Scientist: The target is the catalytic subunit of molybdopterin synthase from Desulfovibrionaceae. The site is a mostly helical surface, and the binder is an antibody Fv, numbered sequentially along each chain.

Target: MDISKTIAELKTLPGFLEKVGMVLVHNGVARATSRKGAPVATLEVKVDQDMVEKFRQEGEAMPGMFRVLVEARAGTFAPGDDLLFIVAAGDIREHVLASLTHTLTRIKAEAITKTEIAP

Starting binder: VH: EVQLLESGGGLVQPGGSLRLSCAASGFTFSDYEMSWVRQAPGKGLEWVSSIFLGDAITYYADSVKGRFTISRDNSKNTLYLQMNSLRAEDTAVYYCARLNYTADGRGIYFDVWGQGTTVTVSS VL: QAVLTQPASLSASPGASASLTCTLRSGIDVGIKSIYWYQQKPGSPPQYLLRYRTDSSKQQGSGVPSRFSGSKDASANAGILLISGLQSEDEADYYCMILLGNSDVFGGGTKLTVL

Predicted complex (target, then binder):
Amino acid sequence: MDISKTIAELKTLPGFLEKVGMVLVHNGVARATSRKGAPVATLEVKVDQDMVEKFRQEGEAMPGMFRVLVEARAGTFAPGDDLLFIVAAGDIREHVLASLTHTLTRIKAEAITKTEIAP
Amino acid sequence: EVQLLESGGGLVQPGGSLRLSCAASGFTFSDYEMSWVRQAPGKGLEWVSSIFLGDAITYYADSVKGRFTISRDNSKNTLYLQMNSLRAEDTAVYYCARLNYTADGRGIYFDVWGQGTTVTVSS
Amino acid sequence: QAVLTQPASLSASPGASASLTCTLRSGIDVGIKSIYWYQQKPGSPPQYLLRYRTDSSKQQGSGVPSRFSGSKDASANAGILLISGLQSEDEADYYCMILLGNSDVFGGGTKLTVL
């Protein structure tokens, strides 16, 4: 996903000018270290795309939301690679933060499985 | 104190209709996803339907799709299940249930259940 | 084919352990699923026990004793609820549940008898 292009396209949609006061982006990136500090050489990611779409729709249906876009990538990744994009556009900060939190939390808990591989 | 109270159960003939209600109190109803779960006499639990925070996002078990409609009125703190074209296999106790996140935020589960309301579909 | 399969009944002695299995249908990988467990006593609605996905992604329900624990048997494609130090109050029906697409799916339940 090209974030800048995606936001520019959102701004062209009917209703954007009236309904959107914030666009918030989650850009999940592969780290060279685990949460416990161990080195990571590669990351294998499995994605349940049906669950991703379920949670995208839920996030988009939350109060004050205009659009929620998601790209969850599956495969083998190196540190620095992008893994997950969420673009949440809505009316006010409180609504957009709540929508992004819901969408991100549910996707990571139920739709994404990661396996970290040491050097 | 969080409470859920189901009503609207009863005896109905096959092909008939019933509307179940669930009155919610003690929490901000519009913040929670809600579900109906049923249990036939002497049988296990079966998820029936769920509804997200508003009325736009609904989910149904295959066994009830096209016959049942879940809805909610957030201004009245009430969950509904409209049941049409009832069959003998719909005979069950129907529970209203609230969904909540696990303490670690990584799961979602039925944290509050009502006492249930009994639906009997019999000739 | 049932999505989740549980044995209909299981018996164990007080003080012993019971291992309750929840087998997922072929084509659904237990490794990527959270397995949720519920307990139901006669005349009462179910109560949440715990969630298990991995050893680093699990959660005990509020007030649920530590003698209840979750695990998986990957070779059997199954979730497992272990109840150690069985007490008479553990006699109940036990249900596993998973999220599958837009559906919540329960197993058929296991009646645990403590005798």

Colleague: All the structures and effects here come from computation, not experiment. Each variant is made from, and compared with, the best design so far, the incumbent.

Scientist: Weaker or stronger: the binder with light-chain Y36N?

Colleague: Much weaker, by prediction. The tyrosine hydrogen-bonds to target E110, and asparagine is probably too short to reach it. The variant has no reliable placement on the target.

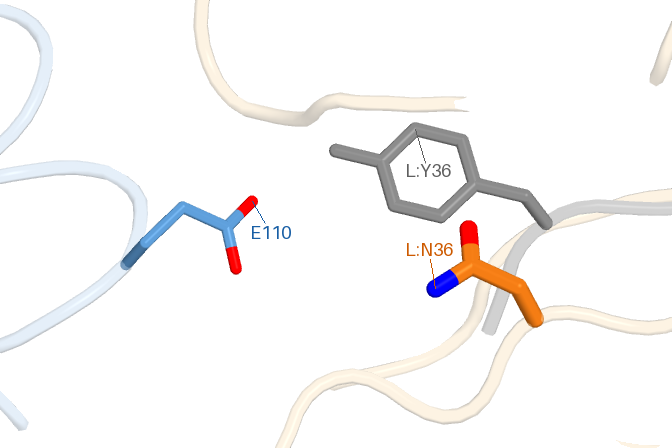
Light-chain Y36N beside target E110, with the old side chain gray, the new one orange and target residues blue. Dashes in these pictures mark polar contacts in a single prediction; the description keeps to bonds found in a majority of the models.

Scientist: Can the heavy-chain F52G variant out-bind the incumbent?

Colleague: No, it is predicted to fall far short. The phenylalanine rests against target E58, M62 and H102. Glycine has no side chain to cover that patch, though the resulting arrangement is uncertain.

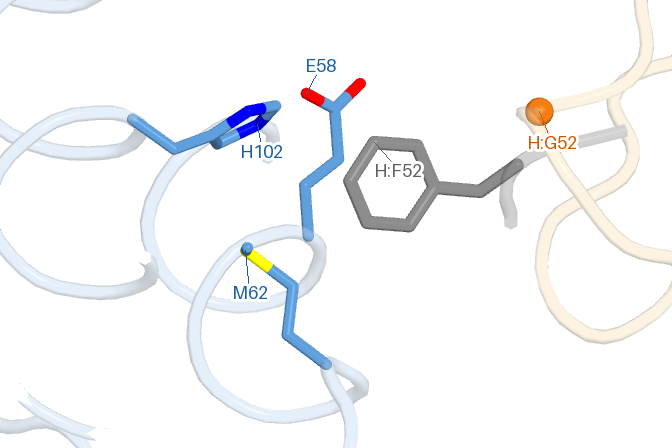
Heavy-chain F52G with target E58, M62 and H102.

Scientist: Does heavy-chain G105Y weaken or strengthen binding?

Colleague: It weakens predicted binding. The glycine only grazes target T105. Tyrosine might crowd that spot or restrict the loop's backbone, but no dependable structure shows which.

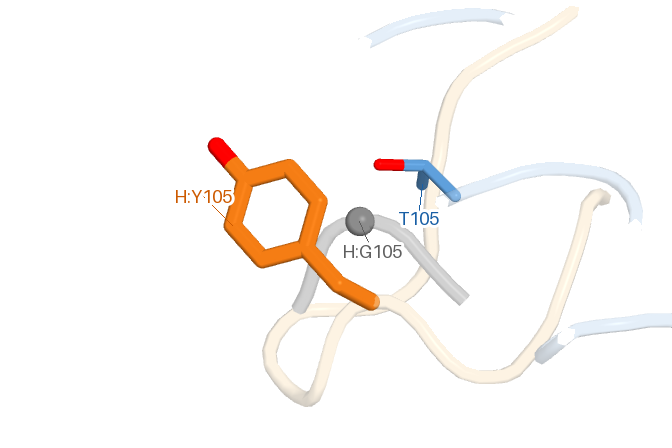
Heavy-chain G105Y with target T105.

Scientist: Is the heavy-chain Y59D variant worse at binding than the incumbent?

Colleague: Yes, it is computed to be far worse. The tyrosine lies against target K54 and E58 and hydrogen-bonds to the latter. The new contacts are unclear, but aspartate removes the ring and may repel that glutamate.

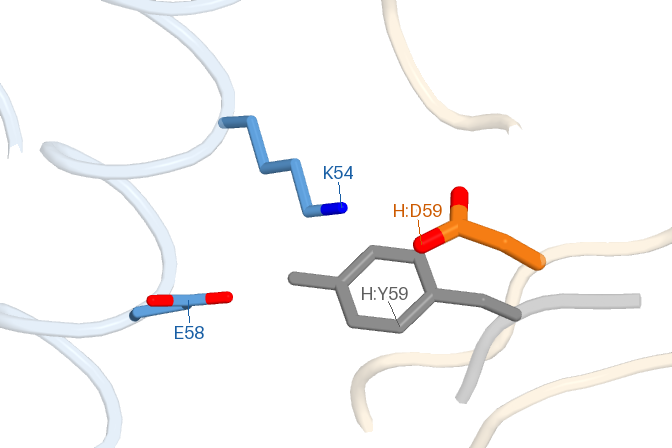
Heavy-chain Y59D with target K54 and E58.

Scientist: How would binding shift with heavy-chain I57S?

Colleague: It is expected to weaken sharply. The isoleucine sits against target Q57 and A61. Small, polar serine presumably cannot replace that nonpolar surface, although the variant's position is unresolved.

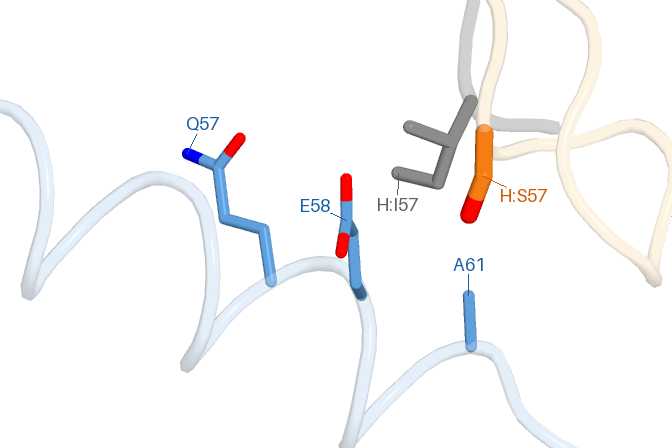
Heavy-chain I57S, overlaid on the earlier design's pose, with target Q57, E58 and A61.

Scientist: Weaker or stronger: the binder with heavy-chain F52S/L53M/I108D?

Colleague: Much weaker in the prediction, with no trustworthy geometry. The heavy chain loses its F52 ring, while L53, which touches target M62, and I108, which leans on target R106, also change. Lost hydrophobic packing is plausible, but no single mutation can be blamed.

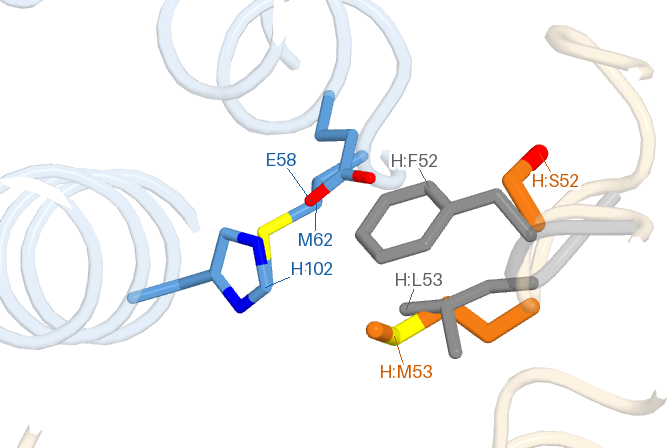
Heavy-chain F52S/L53M, overlaid on the earlier design's pose, with target E58, M62 and H102.

Scientist: Can the light-chain R51E variant out-bind the incumbent?

Colleague: No, its modelled binding falls far short, and its placement is doubtful. This framework arginine makes no consistent target contact, so contacts don't explain the result. Reversing its charge might disturb nearby loops or the local electrostatics.

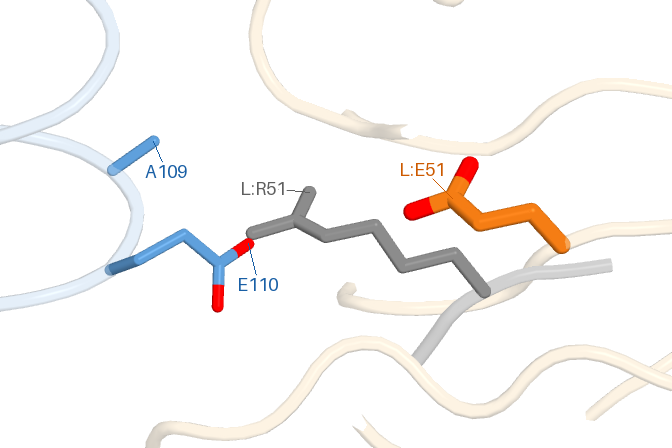
Light-chain R51E with target A109 and E110.

Scientist: Does heavy-chain I57N weaken or strengthen binding?

Colleague: It greatly weakens computed binding and leaves the pose unsettled. Asparagine is closer to isoleucine in size than serine is, yet both fare badly. That suggests the contact with target Q57 and A61 needs a nonpolar side chain.

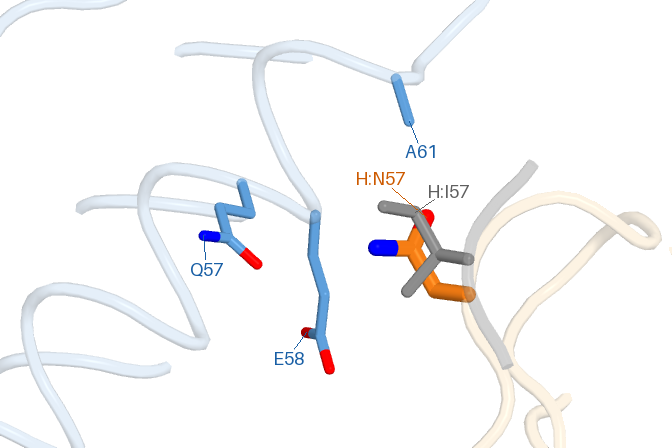
Heavy-chain I57N with target Q57, E58 and A61.

Scientist: Is the heavy-chain F52D variant worse at binding than the incumbent?

Colleague: Yes, far worse by prediction, with no clear placement. Aspartate could repel target E58, but glycine also does badly here without a charge. The likelier common cause is losing the ring against target M62 and H102.

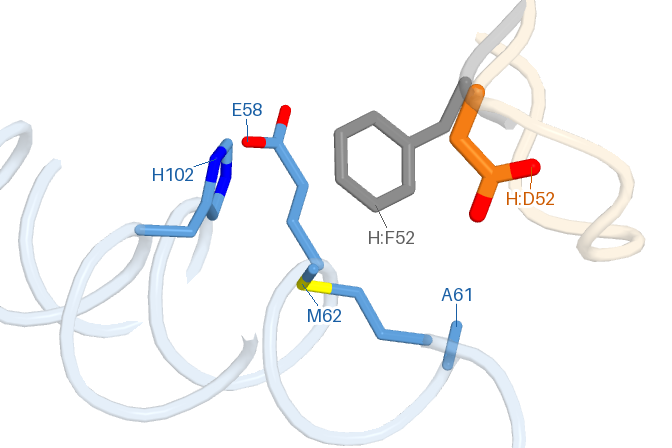
Heavy-chain F52D, overlaid on the earlier design's pose, with target E58, A61, M62 and H102.

Scientist: How would binding shift with heavy-chain I108D plus light-chain R53L/N102W?

Colleague: It is predicted to weaken greatly. Light-chain R53 hydrogen-bonds to target T113 and the backbone of target A109 and I112, which leucine's side chain cannot do. Heavy-chain I108 also gives up the nonpolar surface that meets target R106, and light-chain N102, which merely brushes target K54, becomes bulky. The geometry is uncertain and the effects can't be separated.

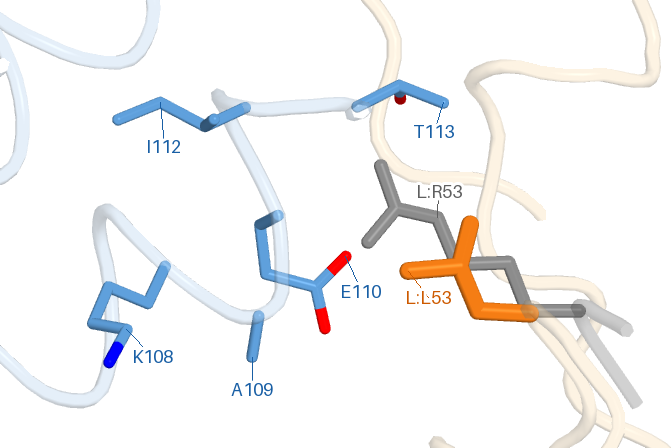
Light-chain R53L with target A109, I112, T113 and their neighbors.

Scientist: Weaker or stronger: the binder with light-chain G101P?

Colleague: Stronger, by prediction, so it replaces the starting design as incumbent. This CDR-L3 glycine hardly reaches target M51 and K54. Proline nestles against target D50 and M51, and its backbone hydrogen-bonds to target K54. The added surface and a stiffer loop may outweigh two lost packing contacts: heavy-chain Y59 on target K54, and light-chain L99 on target M51.

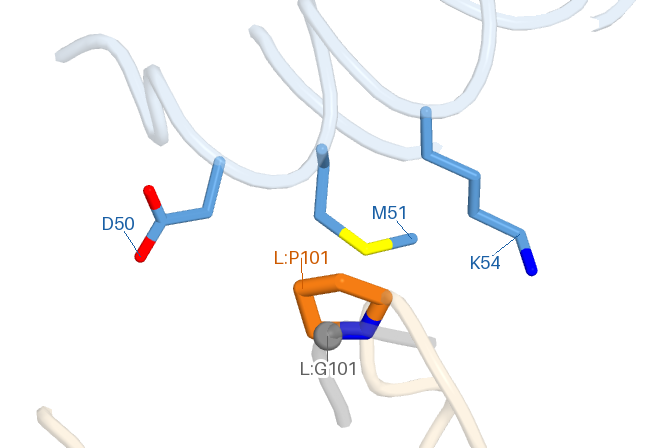
Light-chain G101P with target D50, M51 and K54.

Scientist: On that background, can the heavy-chain Y59D variant out-bind the incumbent?

Colleague: No, it is again predicted to fall far short. The tyrosine now hydrogen-bonds to target K54 and E58. Aspartate forms a salt bridge with the lysine but loses the bond to the glutamate. Apparently the charge pair can't replace tyrosine's reach and bulk.

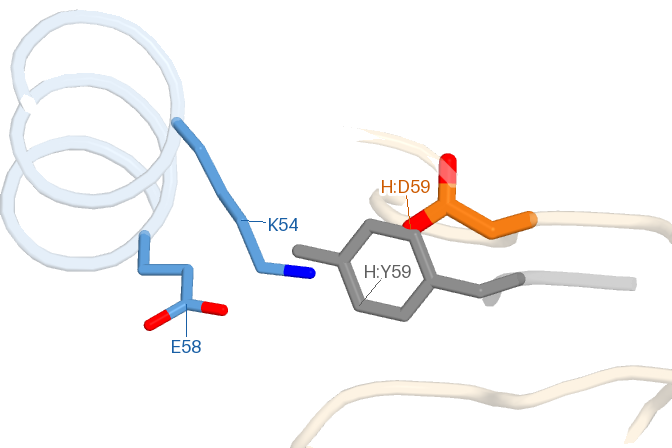
Heavy-chain Y59D with target K54 and E58.

Scientist: Does light-chain P101E weaken or strengthen binding?

Colleague: It sharply weakens modelled binding. Glutamate removes the ring that fits against target D50 and M51, and may bring two negative charges together. Its actual contacts can't be assigned reliably.

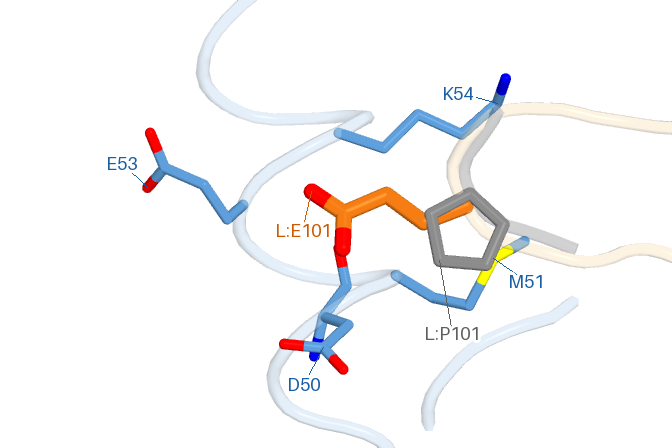
Light-chain P101E, overlaid on the earlier design's pose, with target D50, M51, E53 and K54.

Scientist: Is the variant with heavy-chain T58K/Y101L and light-chain L99Y worse at binding than the incumbent?

Colleague: No, it is predicted to be far better, and all three mutations carry forward. Heavy-chain position 58 has no lasting target contact before or after. Heavy-chain Y101 lies against target T105 and R106 and hydrogen-bonds to the latter, whereas leucine keeps only the T105 contact. At light-chain 99, both residues touch target E110, though tyrosine may offer a broader face. These contacts don't explain so large a gain, and no mutation can be credited alone.

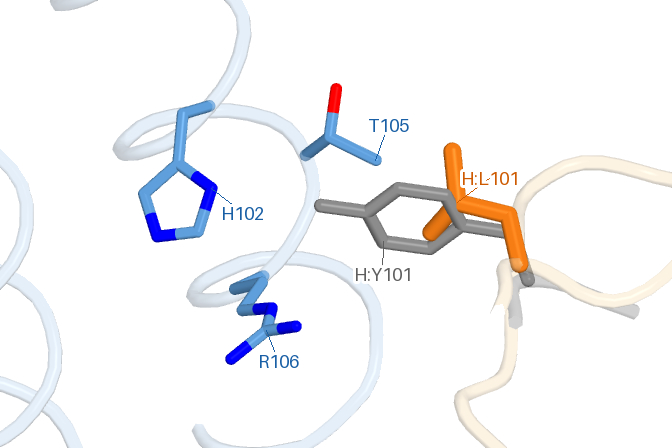
Heavy-chain Y101L with target H102, T105 and R106.

Scientist: How would binding shift if this incumbent took on light-chain P101E?

Colleague: It is expected to weaken greatly. The glutamate sits close to target D50, like charge against like. Proline's packing and the backbone hydrogen bond to target K54 are gone, so repulsion and lost fit probably both contribute.

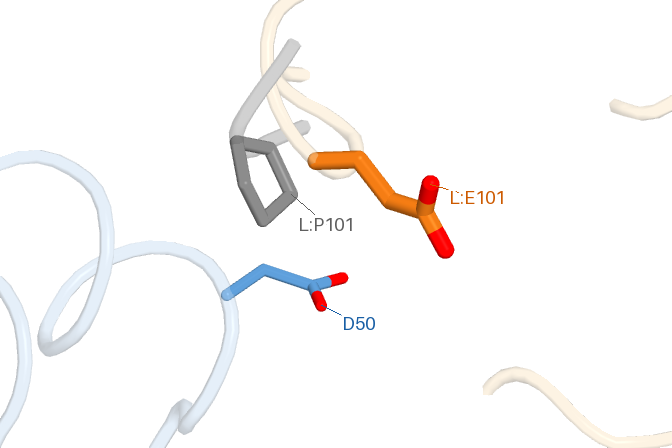
Light-chain P101E near target D50, with the old binder overlaid on the new pose.

Scientist: Weaker or stronger: the binder with light-chain S34N?

Colleague: Stronger in the prediction, and it becomes the incumbent. This CDR-L1 serine hydrogen-bonds to target E110. The longer asparagine keeps that bond and adds one to the backbone of target A109, which may explain the gain. Heavy-chain I108 also gains contact with target A109, while light-chain R53 trades packing against target E110 for a bond to its backbone and settles against target T113.

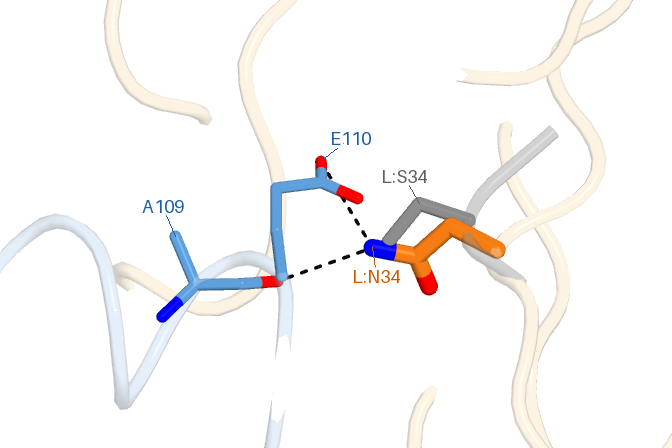
Light-chain S34N with target A109 and E110.

Scientist: Can the light-chain N34H variant out-bind the incumbent?

Colleague: No, its computed binding falls far short. Histidine touches target E110 but makes neither of asparagine's hydrogen bonds, and light-chain R53 loses its bond to the backbone of target A109. The ring seems too bulky or poorly oriented for this network.

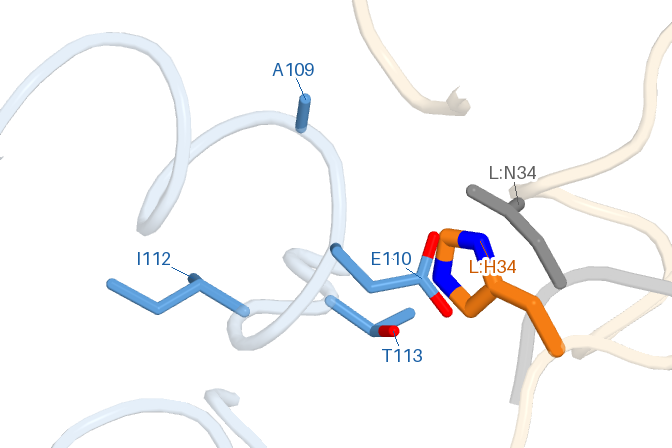
Light-chain N34H with target A109, E110, I112 and T113.

Scientist: Which design ranks highest overall?

Colleague: The one with heavy-chain T58K/Y101L and light-chain S34N/L99Y/G101P. It is predicted to bind far better than the start, and its interface is modelled with confidence.

Its sequence: VH: EVQLLESGGGLVQPGGSLRLSCAASGFTFSDYEMSWVRQAPGKGLEWVSSIFLGDAIKYYADSVKGRFTISRDNSKNTLYLQMNSLRAEDTAVYYCARLNLTADGRGIYFDVWGQGTTVTVSS VL: QAVLTQPASLSASPGASASLTCTLRSGIDVGIKNIYWYQQKPGSPPQYLLRYRTDSSKQQGSGVPSRFSGSKDASANAGILLISGLQSEDEADYYCMIYLPNSDVFGGGTKLTVL

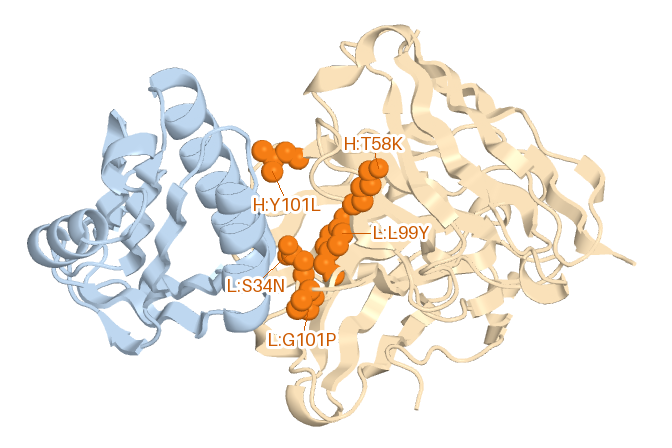
The final complex, with the target pale blue, the binder pale orange and side chains that differ from the start as orange spheres.

Scientist: What does this target want from a binder?

Colleague: On the heavy chain, the predictions favor an aromatic ring at 52 against target M62 and H102, a branched nonpolar residue at 57 against target A61, and tyrosine at 59 bonding to target E58.

On the light chain, they favor proline at 101 against target D50 and M51, and hydrogen-bond donors around target A109 and E110, namely asparagine at 34 and tyrosine at 36. Light-chain R53 and heavy-chain I108 engage that stretch too, though neither is changed alone. Likewise, heavy-chain K58 and L101 with light-chain Y99 are supported only as a set.

The predictions disfavor acidic residues at heavy-chain 52 and 59 or light-chain 51 and 101, small or polar replacements for heavy-chain F52 and I57, and bulky rings at heavy-chain 105 or light-chain 34.